How does a small helical protein grip a surface made largely of loops, where aromatic rings lie among polar side chains and exposed backbone groups? It has to cover the rings while offering partners to the polar groups it shields from water. That is the problem posed by this site on a bacterial lipoprotein of the NLP/P60 family.

Target sequence: MFYVELVINLTVAHFDNATAQAIMNEALKYQGWKYVYGGSNPNTSFDCSGLVQWCYGKAGISLPRTAQAQYDATQHLPLSQAKAGDLVFFHSTYNAGSYVTHVGIYVGNNQMYHAGDPIGYADLNSSYWQQHLIGAGRVKQ

Starting minibinder, 67 residues: MSEMERLRKEYERRFQEIYDEYERTGDKARFEREAKRAWEEIMRGTKDSDLRMNATHIYESYKEKVQ

Here is the predicted structure of the unmutated complex.
Amino acid sequence: MFYVELVINLTVAHFDNATAQAIMNEALKYQGWKYVYGGSNPNTSFDCSGLVQWCYGKAGISLPRTAQAQYDATQHLPLSQAKAGDLVFFHSTYNAGSYVTHVGIYVGNNQMYHAGDPIGYADLNSSYWQQHLIGAGRVKQ
Amino acid sequence: MSEMERLRKEYERRFQEIYDEYERTGDKARFEREAKRAWEEIMRGTKDSDLRMNATHIYESYKEKVQ
């Protein structure tokens, strides 16, 4: 009863940007992995900004370690103009010393891929993510 | 206020109470035991990926304060 092609296509994102595709191909290797605070590589698993840093790095793009620094290093734009591969930033997801407290990778259709627990997709239409949304950030090339 | 935000704030308060006791007593081992127990209880209580990540964020941030 399963359509293998349909299931495969639904679980592997296809982007019209080769760089975004490379980033997401790497990120999908870690789907279902646990969140690990301070983690930034496959030996440790990942936190939010560590996952972003690793996946962009594997696509040849160096990003700083923290979500705040990643925010500061990107060109900011409204989420409504984000494209797959852009970053999405949030505030106040925990009591931190920084404005930015969380980051994910925008994947289109108001969805992000991020280090939740487990790592995977989240729906940006939820009232929680809307309440904490800062906006999108495009990595400068 | 969303239910997830209410729960996030509730978790913050719970870990703050454990931390306040540590600040009063200096008992690091008790903090580690009680904070880990609280975190485990929360993780058993929900399958929501985002809420689980939030709980882990909060737990780890308090552990850093104790280090």

All structures here, and all judgments of whether binding rises, falls or holds, are computed rather than measured. The binder meets the target through helices 1 and 3. Each mutant carries one substitution in the binder and is compared with the parent, the best design up to that point.

## Glu12His

Glu12, in helix 1, rests against target Asn95 and hydrogen-bonds to its backbone. What Glu12His does, basically, is reduce predicted binding sharply. The mutant cannot be placed reliably on the target, and the parent stays. Possibly the shorter, stiffer histidine cannot reproduce the carboxylate's backbone contact.

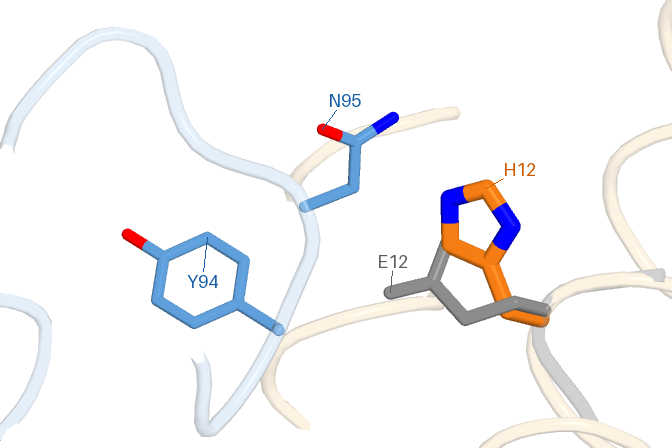
Glu12His laid onto the parent's pose, with the old side chain gray, the new one orange, and target Tyr94 and Asn95 blue. Only one of the repeated predictions is pictured each time, with dashes for its possible hydrogen bonds; the discussion ignores those that don't recur across predictions.

## Asn54Met

Asn54, in helix 3, hydrogen-bonds to target Tyr128. Introduced into the binder, Asn54Met gives a computed affinity that is roughly conserved, and it is not carried forward. Methionine lies against Tyr128, so nonpolar contact may offset the lost hydrogen bond. Elsewhere, the binder gains a hydrogen bond to target Asn95 and loses packing on Thr93 and some on Tyr37.

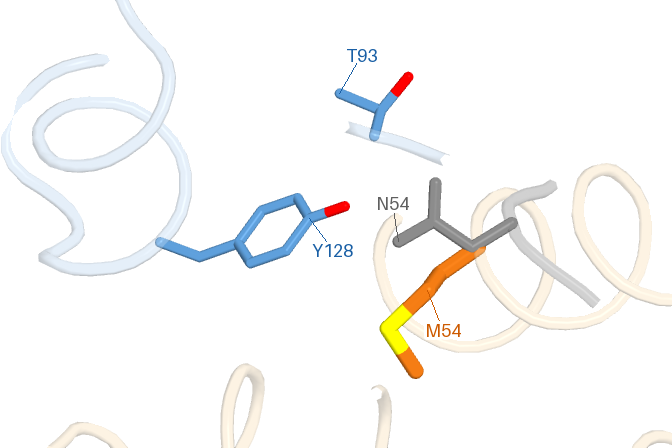
Asn54Met beside target Thr93 and Tyr128.

## Arg8Lys

Arg8, in helix 1, hydrogen-bonds to the backbone of target Ser92 and leans on Thr93. Built from the parent, the Arg8Lys mutant is predicted to be much the weaker binder and is set aside. No dependable bound structure emerges. Keeping the positive charge is evidently not enough, and lysine's compact ammonium group may suit this spot poorly.

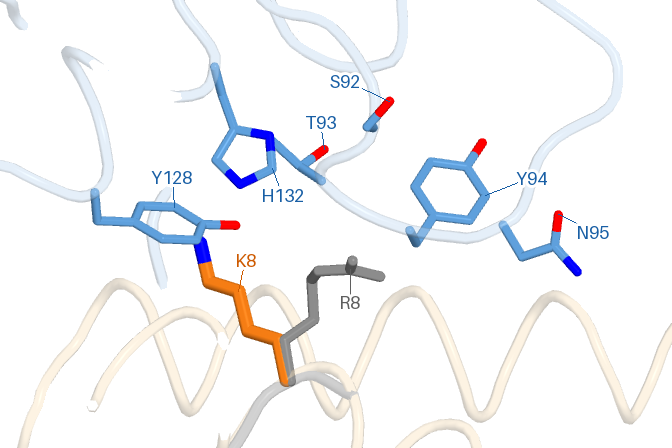
Arg8Lys laid onto the parent's pose, near target Ser92, Thr93 and Tyr128.

## Glu64Trp

Glu64, near the end of helix 3, both packs against target Tyr37 and hydrogen-bonds to it. What Glu64Trp does is cut modelled binding severely, so glutamate stays. The mutant's placement is uncertain. An indole cannot accept a hydrogen bond as a carboxylate does, and its bulk may also be hard to accommodate.

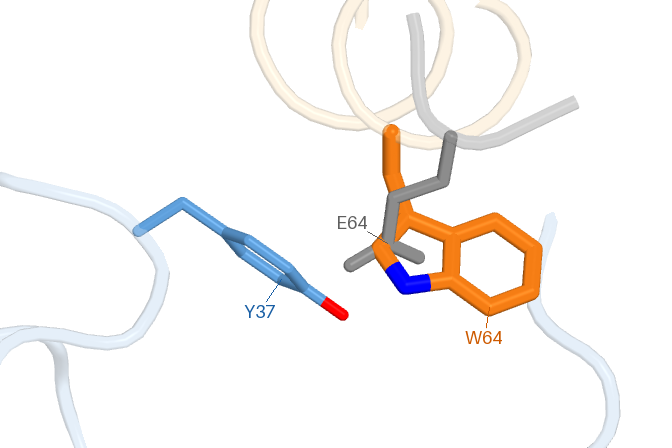
Glu64Trp with target Tyr37.

## Glu60Tyr

Glu60, one helical turn earlier, also lies against target Tyr37. Glu60Tyr gives an improved predicted affinity, and this mutant becomes the parent. The new tyrosine contacts the same target residue. The likely advantage is that a ring offers Tyr37 a broader surface and costs less to remove from water than a carboxylate.

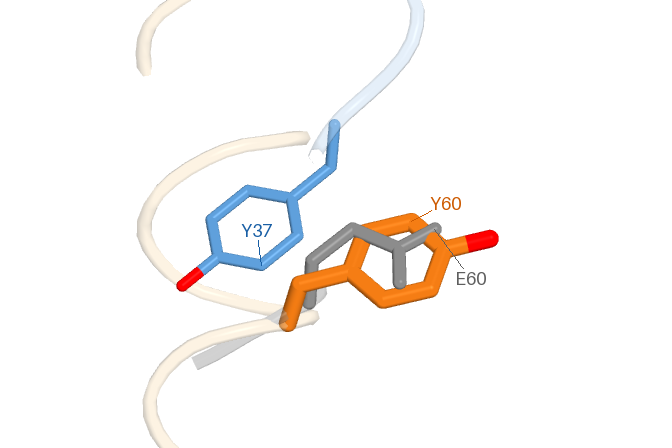
Glu60Tyr with target Tyr37.

## Thr56Val

Thr56, in helix 3, sits against target Tyr35. Toward the target, the Thr56Val mutant is computed to be far weaker than the parent, and it is dropped. It has no trustworthy docked arrangement. Valine has nearly threonine's shape, which points to a role for the hydroxyl, but the parent's contacts do not explain so large a loss.

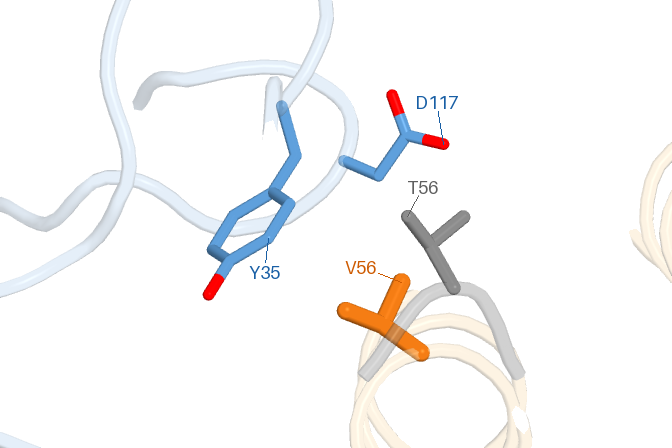
Thr56Val near target Tyr35 and Asp117.

## Asp48Tyr

Asp48, in the loop before helix 3, only grazes target Asp117. The predicted effect of Asp48Tyr is to reduce binding, and the parent is kept. Tyrosine finds no lasting partner. Meanwhile, binder Ser49 loses hydrogen bonds to the backbone of target Asp117 and Pro118, and binder Arg52 loses its salt bridge to Asp117. Aspartate often stabilizes the start of a helix, so Asp48 may help by positioning its neighbors.

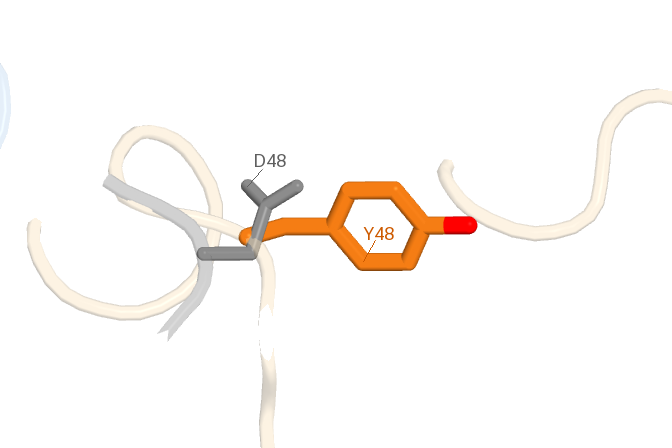
Asp48Tyr, with no target residue near enough to be drawn.

## His57Lys

His57, in helix 3, touches target Tyr35, Tyr37 and Tyr94 and hydrogen-bonds to Tyr35. Introduced into the binder, His57Lys gives a greatly improved computed affinity, making this the new parent. Lysine still lies along Tyr35 and Tyr94, but now hydrogen-bonds to target His102 and the backbone of Thr101. Binder Arg8 also gains contact with target Tyr128. Lysine probably suits this position because its methylene chain can pass between the rings and deliver an amino group to polar partners beyond.

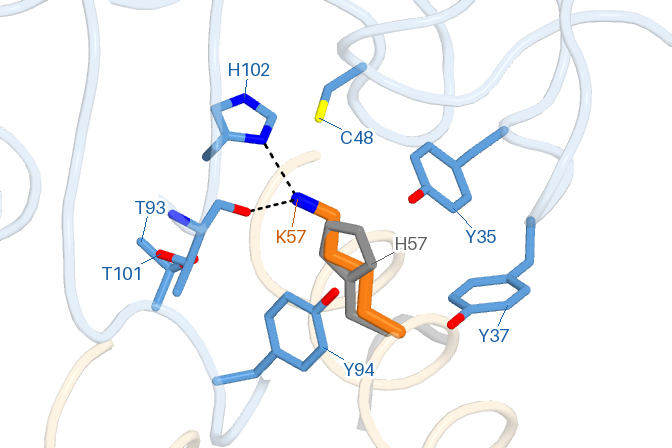
His57Lys among target Tyr35, Tyr37, Tyr94, Thr101 and His102.

## Arg8Met

In this parent, Arg8 rests on target Thr93 and Tyr128. The Arg8Met mutant is predicted to be neither clearly stronger nor weaker, so arginine remains. Methionine merely brushes those residues, suggesting that neither charge nor close packing is essential here. The contrast with Arg8Lys needs care, because that substitution belongs to an earlier parent, in which Arg8 also hydrogen-bonds to target Ser92.

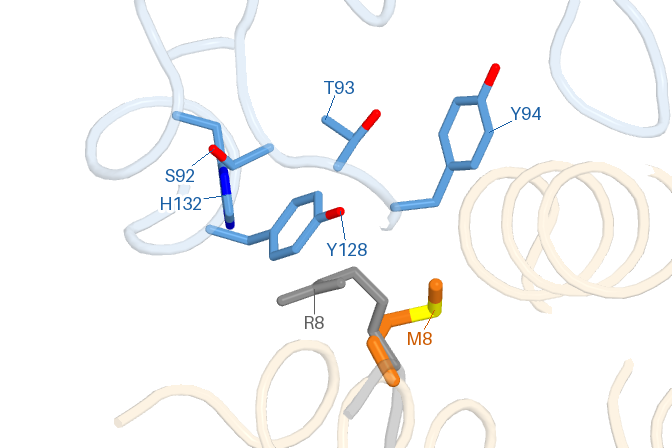
Arg8Met near target Ser92, Thr93 and Tyr128.

## Glu5His

Glu5, in helix 1, contacts target Tyr128 and Gln131 and hydrogen-bonds to His132. What Glu5His does is lower modelled binding steeply, and it is not kept. Histidine touches and hydrogen-bonds to both Gln131 and His132, but neither it nor binder Arg8 packs against target Tyr128. Losing that packing, or the negative charge, may outweigh the new bond.

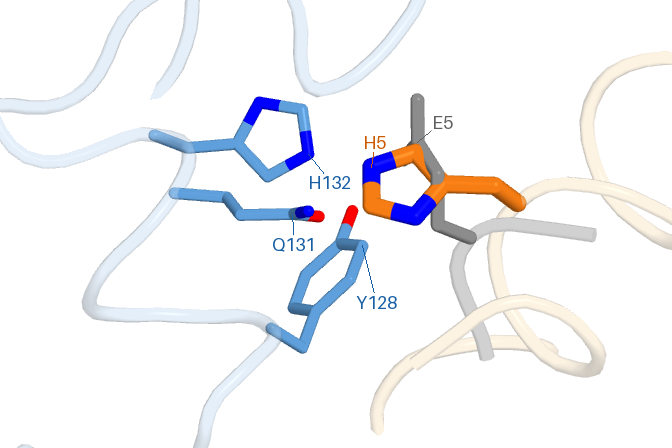
Glu5His with target Tyr128, Gln131 and His132.

## Glu5Asp

The same Glu5, with its hydrogen bond to target His132, is now shortened by one methylene. Glu5Asp gives an expected affinity that is about conserved, and the parent is unchanged. Aspartate keeps that bond and the contact with target Tyr128. Among other shifts, binder Arg8 leaves Tyr128 for target Ser92 and Tyr94. Taken with Glu5His, this suggests that position 5 favors a carboxylate that can reach His132 while staying against Tyr128.

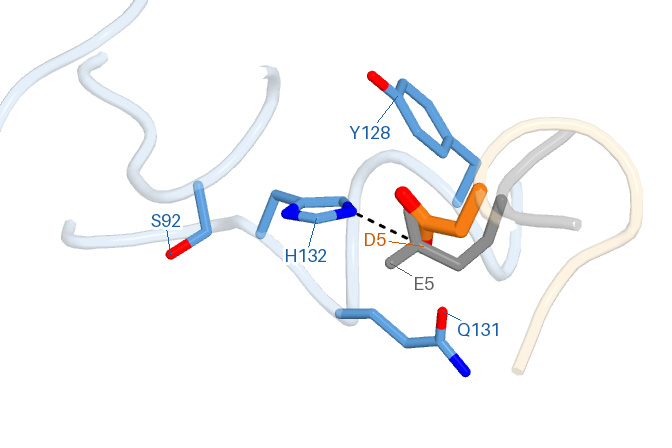
Glu5Asp with target Ser92, Tyr128, Gln131 and His132.

## Asn54Ile

Asn54 still hydrogen-bonds to target Tyr128 in the parent. The Asn54Ile mutant is the stronger binder by prediction, and it takes over as parent. Isoleucine packs against Tyr128, and binder Glu12 settles onto target Tyr94 and Asn95. In exchange, binder Arg8 leaves Tyr128, and the side chain of binder Ser49 gives up its bonds to the target backbone. Methionine brought no predicted gain in an earlier parent, so the compact, branched shape may matter beyond hydrophobicity alone.

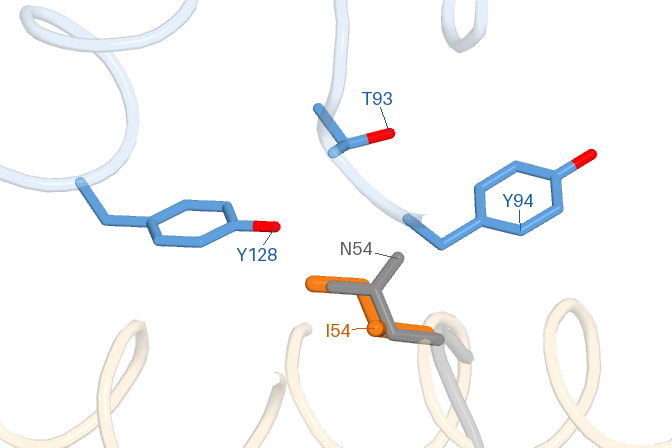
Asn54Ile beside target Thr93, Tyr94 and Tyr128.

## Ser49Ala

Ser49, at the start of helix 3, touches target Asp117, and their backbones share a hydrogen bond. What Ser49Ala does, basically, is leave predicted binding as it was, so serine is retained. Alanine loses the packing but preserves the backbone bond, which needs no hydroxyl and is probably the contact that matters.

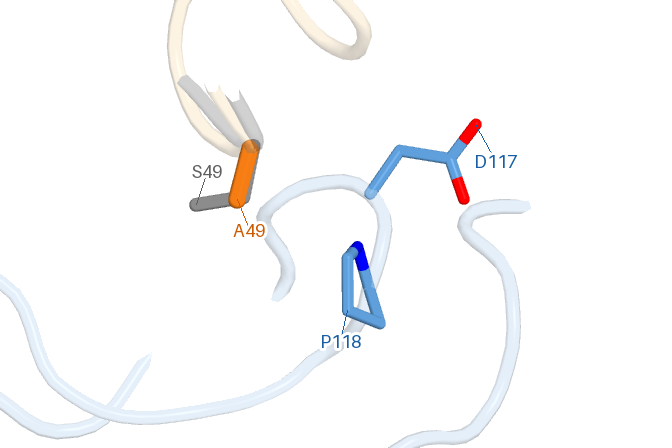
Ser49Ala beside target Asp117 and Pro118.

## Met53Gly

Met53, in helix 3, nestles against target Tyr35, His102 and Gly116. Met53Gly gives a severely compromised computed affinity and is discarded. No bound position can be assigned with confidence. Removing the side chain probably leaves a cavity, and glycine may also loosen the helix.

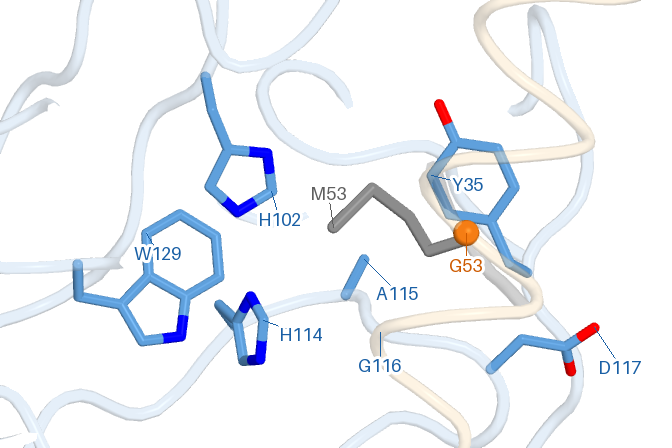
Met53Gly laid onto the parent's pose, near target Tyr35, His102 and Gly116.

## Met53Trp

Here an indole replaces the Met53 side chain that meets target Tyr35, His102 and Gly116. The Met53Trp mutant is modelled as by far the weaker binder, and the parent stands. With no reliable complex to inspect, we can only infer that the ring system is too large for the space.

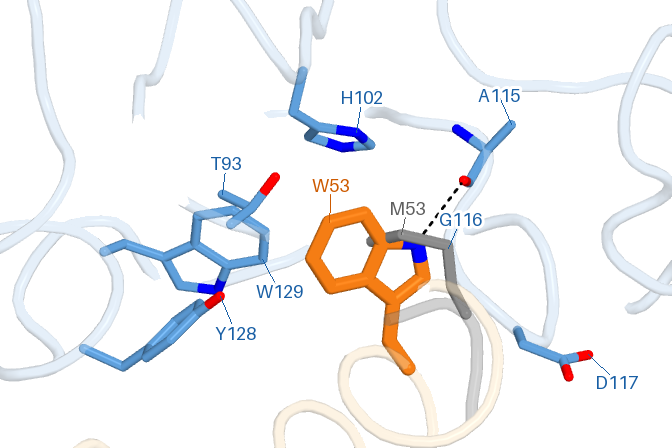
Met53Trp near target His102, Gly116, Tyr128 and Trp129.

## Met53Phe

Met53Phe puts a smaller aromatic ring where methionine contacts target Tyr35, His102 and Gly116. What it does is greatly reduce predicted binding, so methionine stays. Again the binding arrangement is unresolved. All three replacements are consistent with a recess that needs filling but admits a flexible chain more readily than a rigid ring.

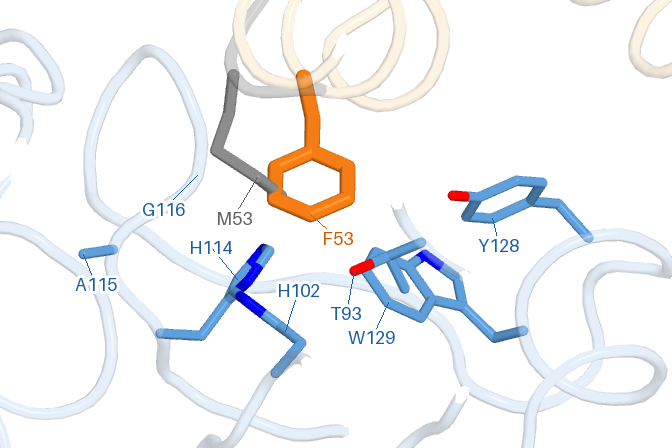
Met53Phe near target His102, His114, Gly116 and Trp129.

## What this target wants

The best design of the series carries Asn54Ile, His57Lys and Glu60Tyr. It is predicted to bind far better than the starting design, and its interface is modelled with confidence.

Its sequence: MSEMERLRKEYERRFQEIYDEYERTGDKARFEREAKRAWEEIMRGTKDSDLRMIATKIYYSYKEKVQ

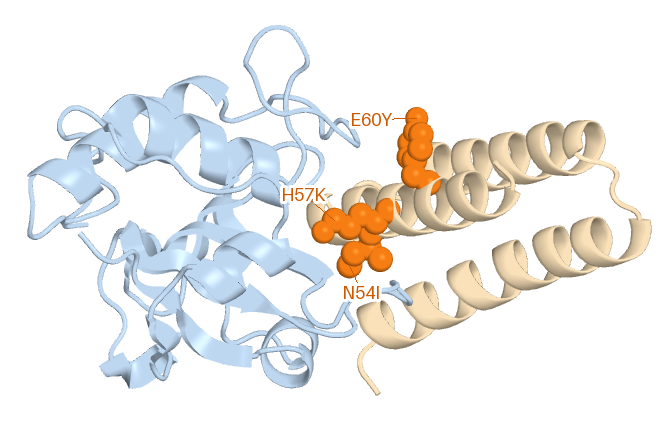
The whole final complex, with the target pale blue, the binder pale orange, and the side chains that differ from the start as orange spheres.

The predictions favor a helix 3 that covers the target's tyrosines with well-fitted side chains. On the binder, that means flexible Met53 against target Tyr35 and His102, branched Ile54 against Tyr128, and aromatic Tyr60 against Tyr37. The largest predicted gain comes from binder Lys57, which combines packing with hydrogen bonds to target His102 and the Thr101 backbone.

Around this core, the predictions favor polar binder residues: a carboxylate at position 5 for target His132, Glu12 for the target Asn95 backbone, Glu64 for target Tyr37, and retention of Thr56 and Asp48. Binder Asp50 hydrogen-bonds to target His114 and Trp129, and binder Arg52 pairs with target Asp117, though no mutant tests either. Binder position 49 tolerates alanine, and position 8 tolerates methionine, in the parents examined.

The changes to avoid in the binder, by these predictions, are glycine or large rings at position 53, histidine at 5 or 12, tryptophan at 64, tyrosine at 48, and the seemingly conservative Arg8Lys and Thr56Val.